Designing a minibinder against a short subunit dehydrogenase

The surface that this binder covered, on a short subunit dehydrogenase from Actinomycetes, was made of a few strands, a short stretch of helix and the loops around them. It mixed nonpolar side chains with charged ones and exposed backbone.

Target sequence: MPRRILVVGATRVLRPAVLRLADDGWRVVAVARTGDELERLADERRGSIAPLAADRTRTKELRARLTSAGTLDAALVYAPGAPAALLAVLRRAVSGPVVQLLTSAAAAPDGLMPAAPAQPWHQVVLGWRDGRWHTPEEVSAAALTALAEERDVVLGAVRPWAERPQ

Starting binder, 64 residues: MKFRVRFPPDMSPESARVLLLLRAQRFFAENRSIEAAIEVLRYMRENGFSADDVRRVLRIFERQ

Computed backbone of the complex, before any changes:
Amino acid sequence: MPRRILVVGATRVLRPAVLRLADDGWRVVAVARTGDELERLADERRGSIAPLAADRTRTKELRARLTSAGTLDAALVYAPGAPAALLAVLRRAVSGPVVQLLTSAAAAPDGLMPAAPAQPWHQVVLGWRDGRWHTPEEVSAAALTALAEERDVVLGAVRPWAERPQ
Amino acid sequence: MKFRVRFPPDMSPESARVLLLLRAQRFFAENRSIEAAIEVLRYMRENGFSADDVRRVLRIFERQ
């Protein structure tokens, strides 16, 4: 009776989350643009991770692929620059909670926060620590915490803005 | 309708501001009414948020 989880942006900062979810008994649908990295990830837990190579900015293409993927009980999404239409497709495809990672640009002093789709939808703003960006392990842990606890997260610092790493 | 934010005890004031904005955005998405905006602004006043913070929240409300 394994639950199925969609992970968009699966080969970078969420790669550790994919492996942890697979080890915890989830069936992972892992989406990334680069097929080679995605296949290598799937091979590490063969049978638990289903690769889905797709351009996450192409909403119609992703929708078609997700329709054939079956039920999705949750999602982790790292898709900077994704249009609102893509987020709406993800909301409709996923029956349970979605955790969306936002770059620190979402916390810019003069900017607007991105609109969130319908609940349950939780956002993790990726800040910095001691002048550096977080590791994939740290980012993945924050995403999994947001998923398990069903809450928004600000990871690390987002101020002073002048200290934001390059 | 009631707006509140649970801040982790070790969260910096600056990070708390960003969390507030995320929570306000969600609250407005779920409660598209002037009453929701008034409730969030009341919460912000009670918790010492600045006029600049209020301006940012109102822009979020207008976007809804």

The binder lay against this surface mainly through its first helix, with some help from its third. Each mutant carried one or two swaps in the binder and was compared with the working design, the best one up to that point. All structures and outcomes came from computation, and none was measured in the lab.

1. L22K with R23E ranked worse than the starting design. In the first helix, L22 had nestled against the target's M113, Q123, V125 and D152, while R23 formed a salt bridge with D152. The mutant could not be placed reliably. Lysine brought charge to a largely nonpolar spot and glutamate would face another acid, so either could have been responsible.

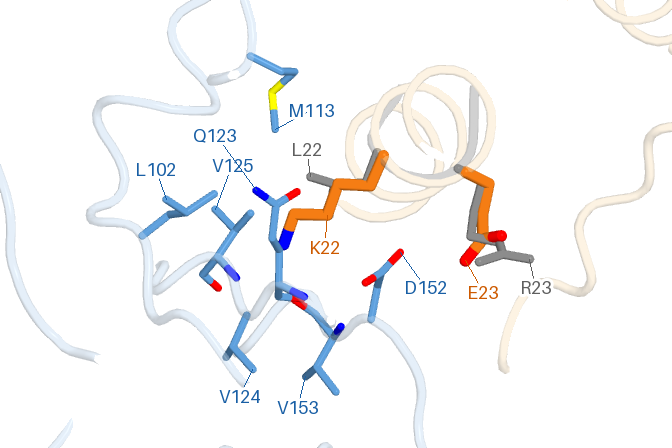
L22K and R23E overlaid on the earlier pose near target M113, V125 and D152, with old side chains gray, new ones orange and target residues blue. Here and below, any dashes link polar atoms that lie close in one sampled model; only those that persist from model to model count as bonds in the text.

2. E14D with R26E also scored below the start. E14 had rested against target R159. R26 had touched target Q119, hydrogen-bonded to the W121 backbone and paired with D152. No dependable pose emerged, and reversing the charge beside D152 seemed the likelier problem.

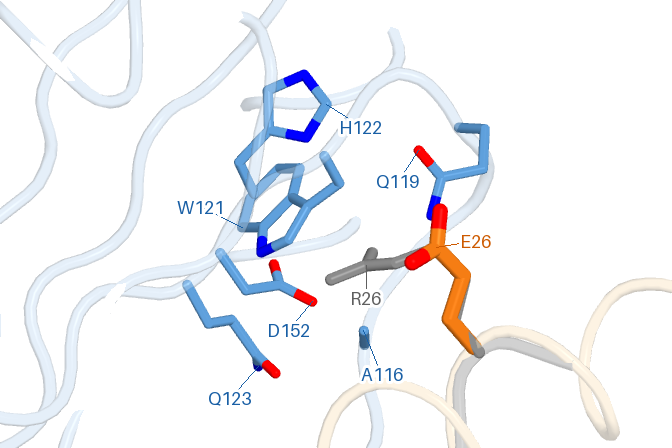
R26E overlaid on the earlier pose, near target Q119, W121 and D152.

3. The pair S15L and E30Y ranked worse. The small S15 had sat against target V154 and hydrogen-bonded to the G156 backbone, while E30 touched Q119. Leucine added bulk and removed the hydroxyl, a possible reason for the uncertain placement, though the tyrosine may have contributed.

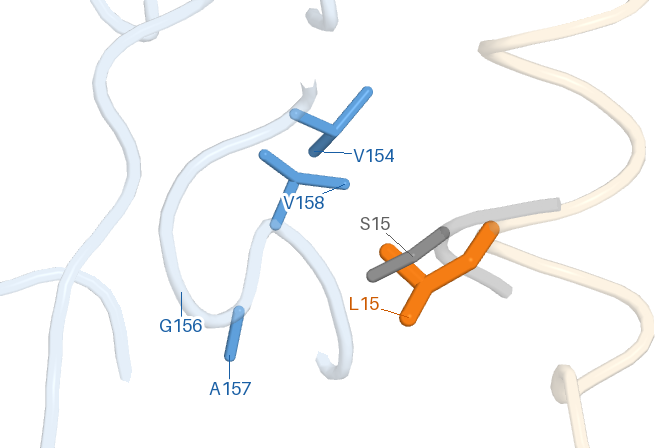
S15L beside target V154, G156 and V158.

4. Combining E14F with R56K gave a mutant that scored below the working design. R56, in the third helix, had hydrogen-bonded to the backbone of target A108 and P109, close to the like-charged R159. Lysine kept that charge, while phenylalanine put a large ring where E14 had met R159. With no trustworthy pose, their effects could not be separated.

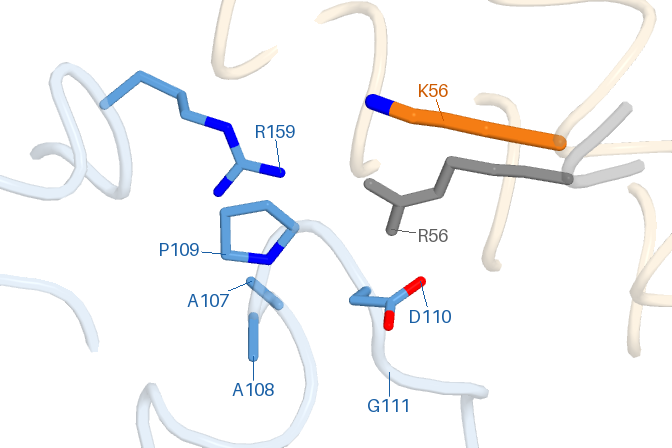
R56K near target A108, P109 and R159.

5. S15I together with Q25V ranked worse. Q25 had lain against the target's M113 and A115 and hydrogen-bonded to the P114 backbone. The mutant's position was left unresolved, perhaps because both swaps replaced a hydrogen-bonding side chain with a branched, nonpolar one.

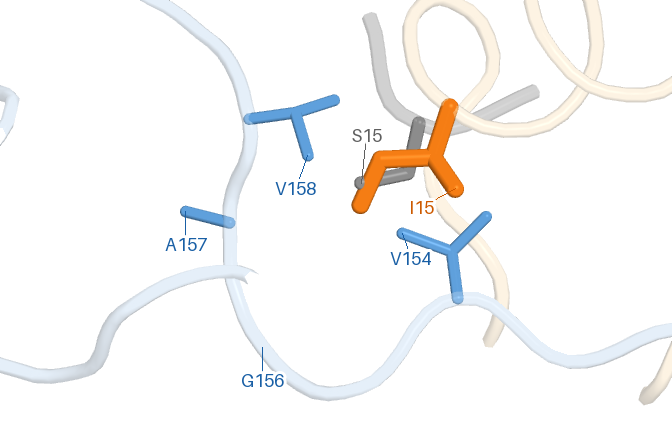
S15I beside target V154, G156 and V158.

6. With S15Q and L22N, the binder again scored below the start. Glutamine could still form hydrogen bonds but needed more room than serine, and asparagine offered a polar amide to the target's nonpolar M113 and V125. Either might explain why no convincing complex was predicted.

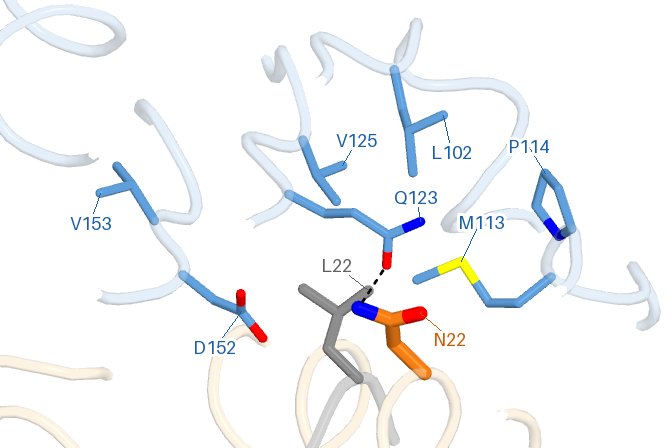
L22N among target L102, M113, Q123 and V125.

7. V18T plus R26Y ranked worse. V18 had filled a nonpolar patch formed by target A107, V154 and V158. Threonine would put a hydroxyl there, and tyrosine could not reproduce the salt bridge from R26 to target D152. These explanations remained tentative, since the pose was unreliable.

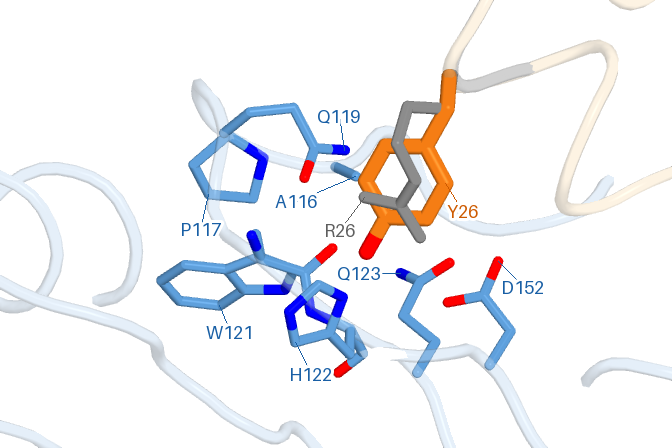
R26Y overlaid on the earlier pose, near target Q119, W121 and D152.

8. The double methionine mutant, E14M and L21M, scored below the working design. E14 had leaned on target R159, and L21 had only grazed target M113. The mutant found no well-defined position, and these modest contacts did not explain why.

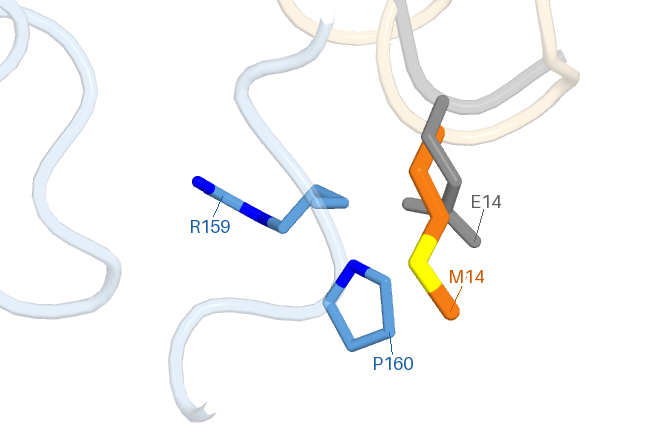
E14M next to target R159 and P160.

9. E14G on its own ranked better and became the working design. Where glutamate had pressed against target R159, glycine merely brushed V158 and R159. Less contact did not readily account for a gain, but removing the side chain may have let the helix settle more comfortably against this loop.

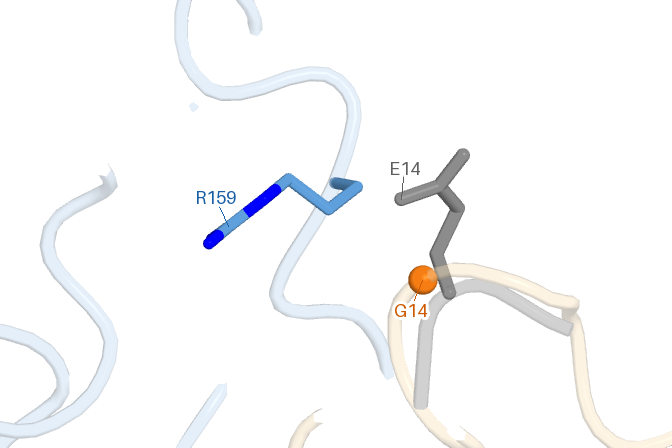
E14G next to target R159.

10. R26H with A29W scored below the new working design. R26 had been touching target Q119, whereas A29 had no lasting contact with the target. Histidine lacked arginine's reach and dependable charge, and tryptophan added considerable bulk one helical turn away. Either could have contributed to the loss of a clear pose.

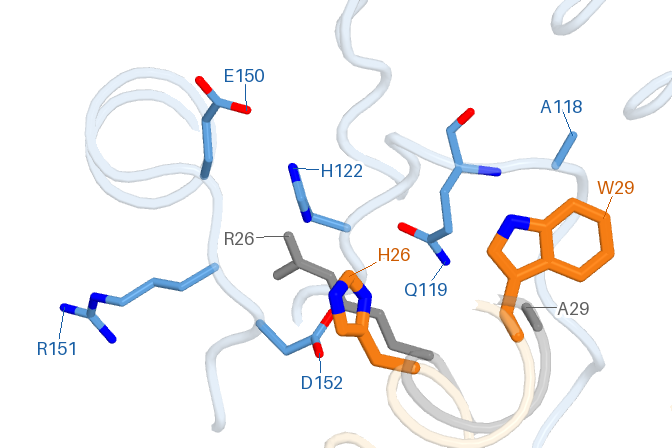
R26H and A29W near target Q119, H122, R151 and D152.

11. L22Y with R56E ranked far better, and both swaps were carried forward. Tyrosine kept leucine's contacts with target M113, Q123 and V125, gave up the one with D152, reached L102 and hydrogen-bonded to the A106 backbone. That suggested a pocket with room for a ring and a polar partner for its tip. E56 lost arginine's bonds to the backbone of target P109 and G111 and made no steady contact.

    Neighboring contacts shifted too. The binder's M11 met target V154, and S15 traded its bond to G156 for bonds to the V158 and R159 backbone. The binder's V18 and L19 came away from target V154 and D152, respectively.

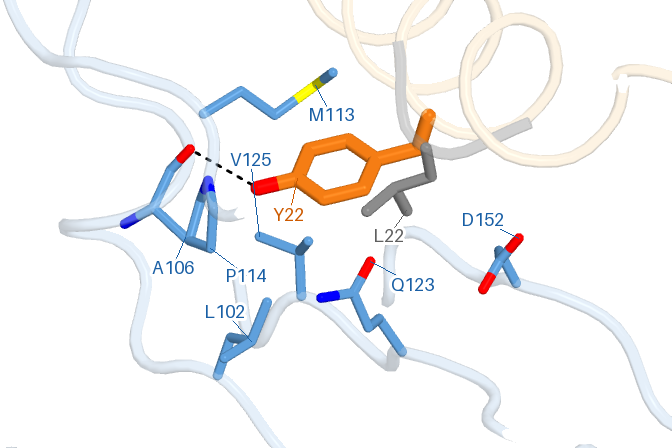
L22Y among target L102, A106, M113, Q123 and V125.

12. G14D and E30S together scored far below the working design. Aspartate put a side chain back beside target R159, and serine shortened the residue that had reached target Q119. The mutant could not be placed with confidence. This fitted a preference for glycine at position 14, without isolating it.

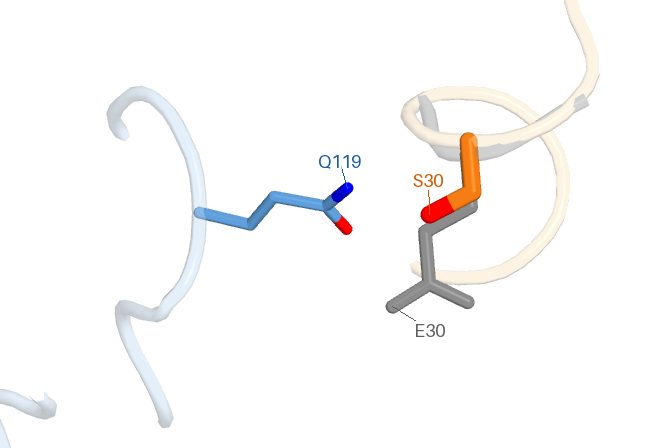
E30S overlaid on the earlier pose, near target Q119.

13. R26E paired with I60L ranked far worse. R26 had bonded to the target's W121 backbone and D152 side chain, while I60, in the third helix, lay against target M113. No reliable pose remained. As in mutant 2, repulsion from D152 was a plausible cause, although leucine's different shape could also have mattered.

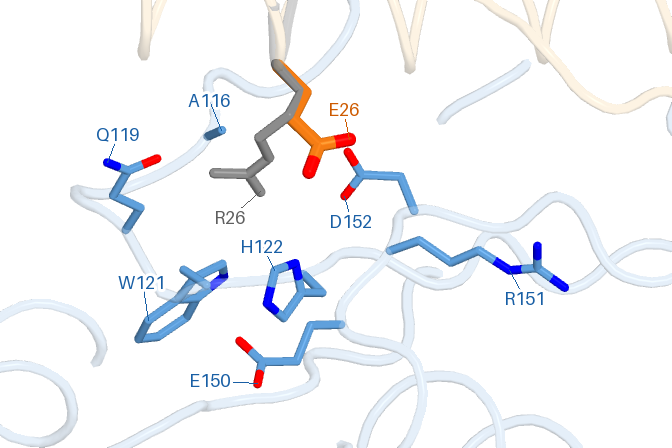
R26E overlaid on the earlier pose, near target W121, R151 and D152.

14. The single swap L58E scored far below the working design. Neither residue made steady contact with the target from this third-helix position, so the interface offered no explanation. Leucine may have helped hold the binder's own helices together, a job poorly suited to a charged side chain.

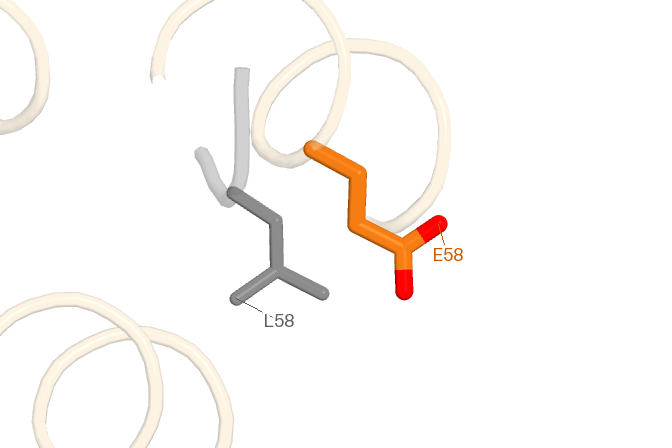
L58E, with no target residue close enough to be drawn.

15. Y22L, which restored the original leucine, ranked far worse. Leucine still touched target M113 and V125 but lost L102, Q123 and the hydrogen bond to A106. Several neighboring contacts returned to their earlier arrangement, and the binder's M11 left target V154. Because E56 stayed in place, this mutant isolated the tyrosine and pointed to it as the main source of the gain in mutant 11.

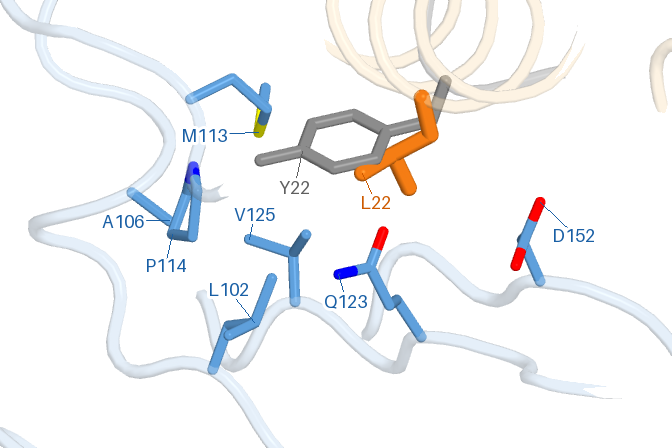
Y22L among target L102, A106, M113, Q123 and V125.

16. L21I alone scored far below the working design. L21 had rested on target M113, and with isoleucine the binder's placement became uncertain. The two side chains are equally large, so shape was the likely issue: isoleucine branches nearer the backbone, which may have disturbed the helix or its fit against M113.

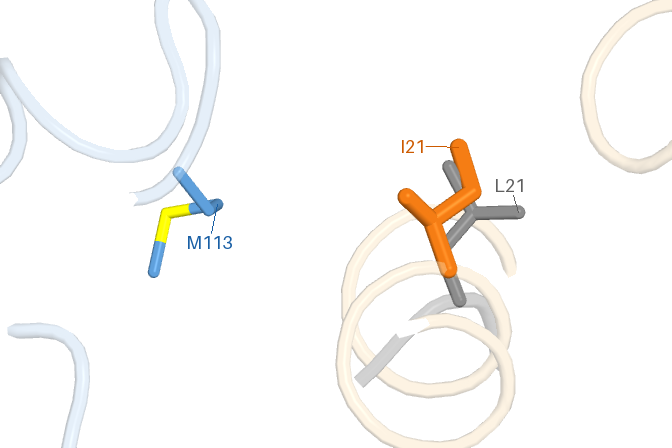
L21I beside target M113.

17. P8Q with R45K ranked better, and both swaps joined the working design. P8, in a binder loop, had made no steady contact, but glutamine lay against target V153 and hydrogen-bonded to the V154 backbone. The binder's nearby R6 gained hydrogen bonds to the backbone of target E149 and E150, and another from its own backbone to R151. Meanwhile S15 lost its bonds to target V158 and R159, and L19 lost contact with V153.

    Position 45, in the second helix, stayed clear of the target before and after. Replacing the rigid proline was therefore the likelier source of the gain, though it was never tested alone.

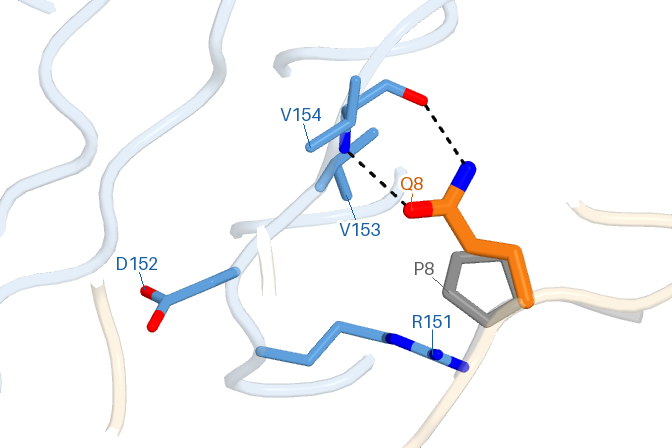
P8Q near target R151, D152, V153 and V154, with the old binder overlaid on the new pose.

18. S15Q combined with A29D ranked far worse. S15 had again been touching target V154 and bonding to the G156 backbone, while A29 had no steady partner. The mutant had no credible pose. Glutamine may have crowded the site, or aspartate, a poor helix former, may have unsettled the first helix.

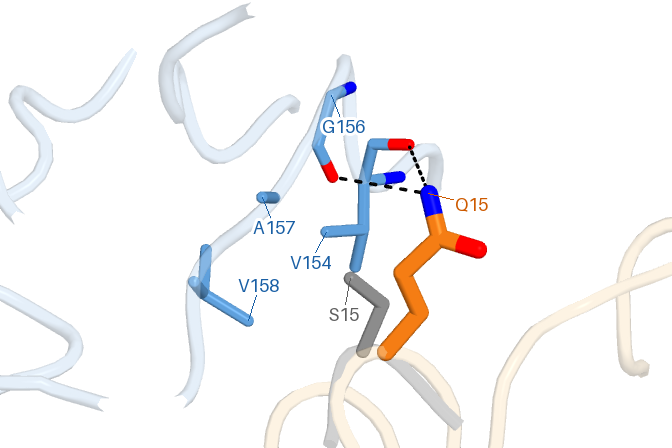
S15Q beside target V154, G156 and V158.

The best design overall was mutant 17, which carried P8Q, E14G, L22Y, R45K and R56E. It ranked far better than the start and had a confidently predicted interface.

Final sequence: MKFRVRFQPDMSPGSARVLLLYRAQRFFAENRSIEAAIEVLRYMKENGFSADDVREVLRIFERQ

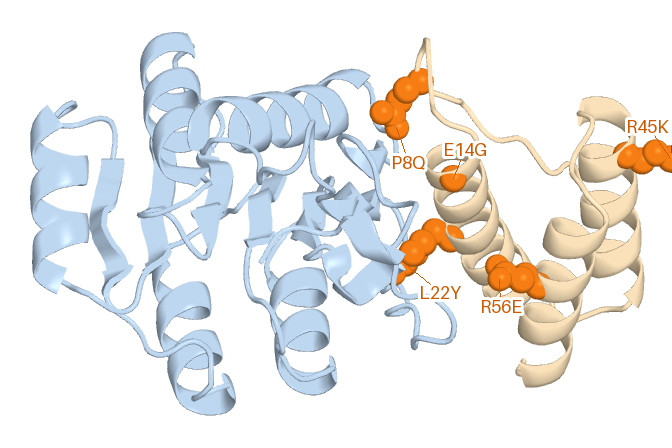
The final complex, with the target pale blue, the binder pale orange and side chains that differ from the start shown as orange spheres.

Against this target, the predictions favored a helix anchored by tyrosine at position 22, with its ring among target L102, M113, Q123 and V125 and a hydrogen bond to the A106 backbone. Nonpolar side chains flanked it: V18 against target A107 and V158, and L21 and I60 against M113. Arginines at 23 and 26 paired with target D152, and Q25 bonded to the M113 backbone. The favored design stayed small near the target's V154 to R159 stretch, with glycine at 14 and serine at 15. Its loop residues R6, F7, Q8 and M11 extended the interface along target E149 to V154, largely through hydrogen bonds involving backbone.

The predictions most clearly disfavored a return to leucine at 22, isoleucine at 21 and glutamate at 58, each tested alone. They also argued against acids facing target D152, larger side chains at 15, and lysine or asparagine at 22, though that evidence came only from paired swaps.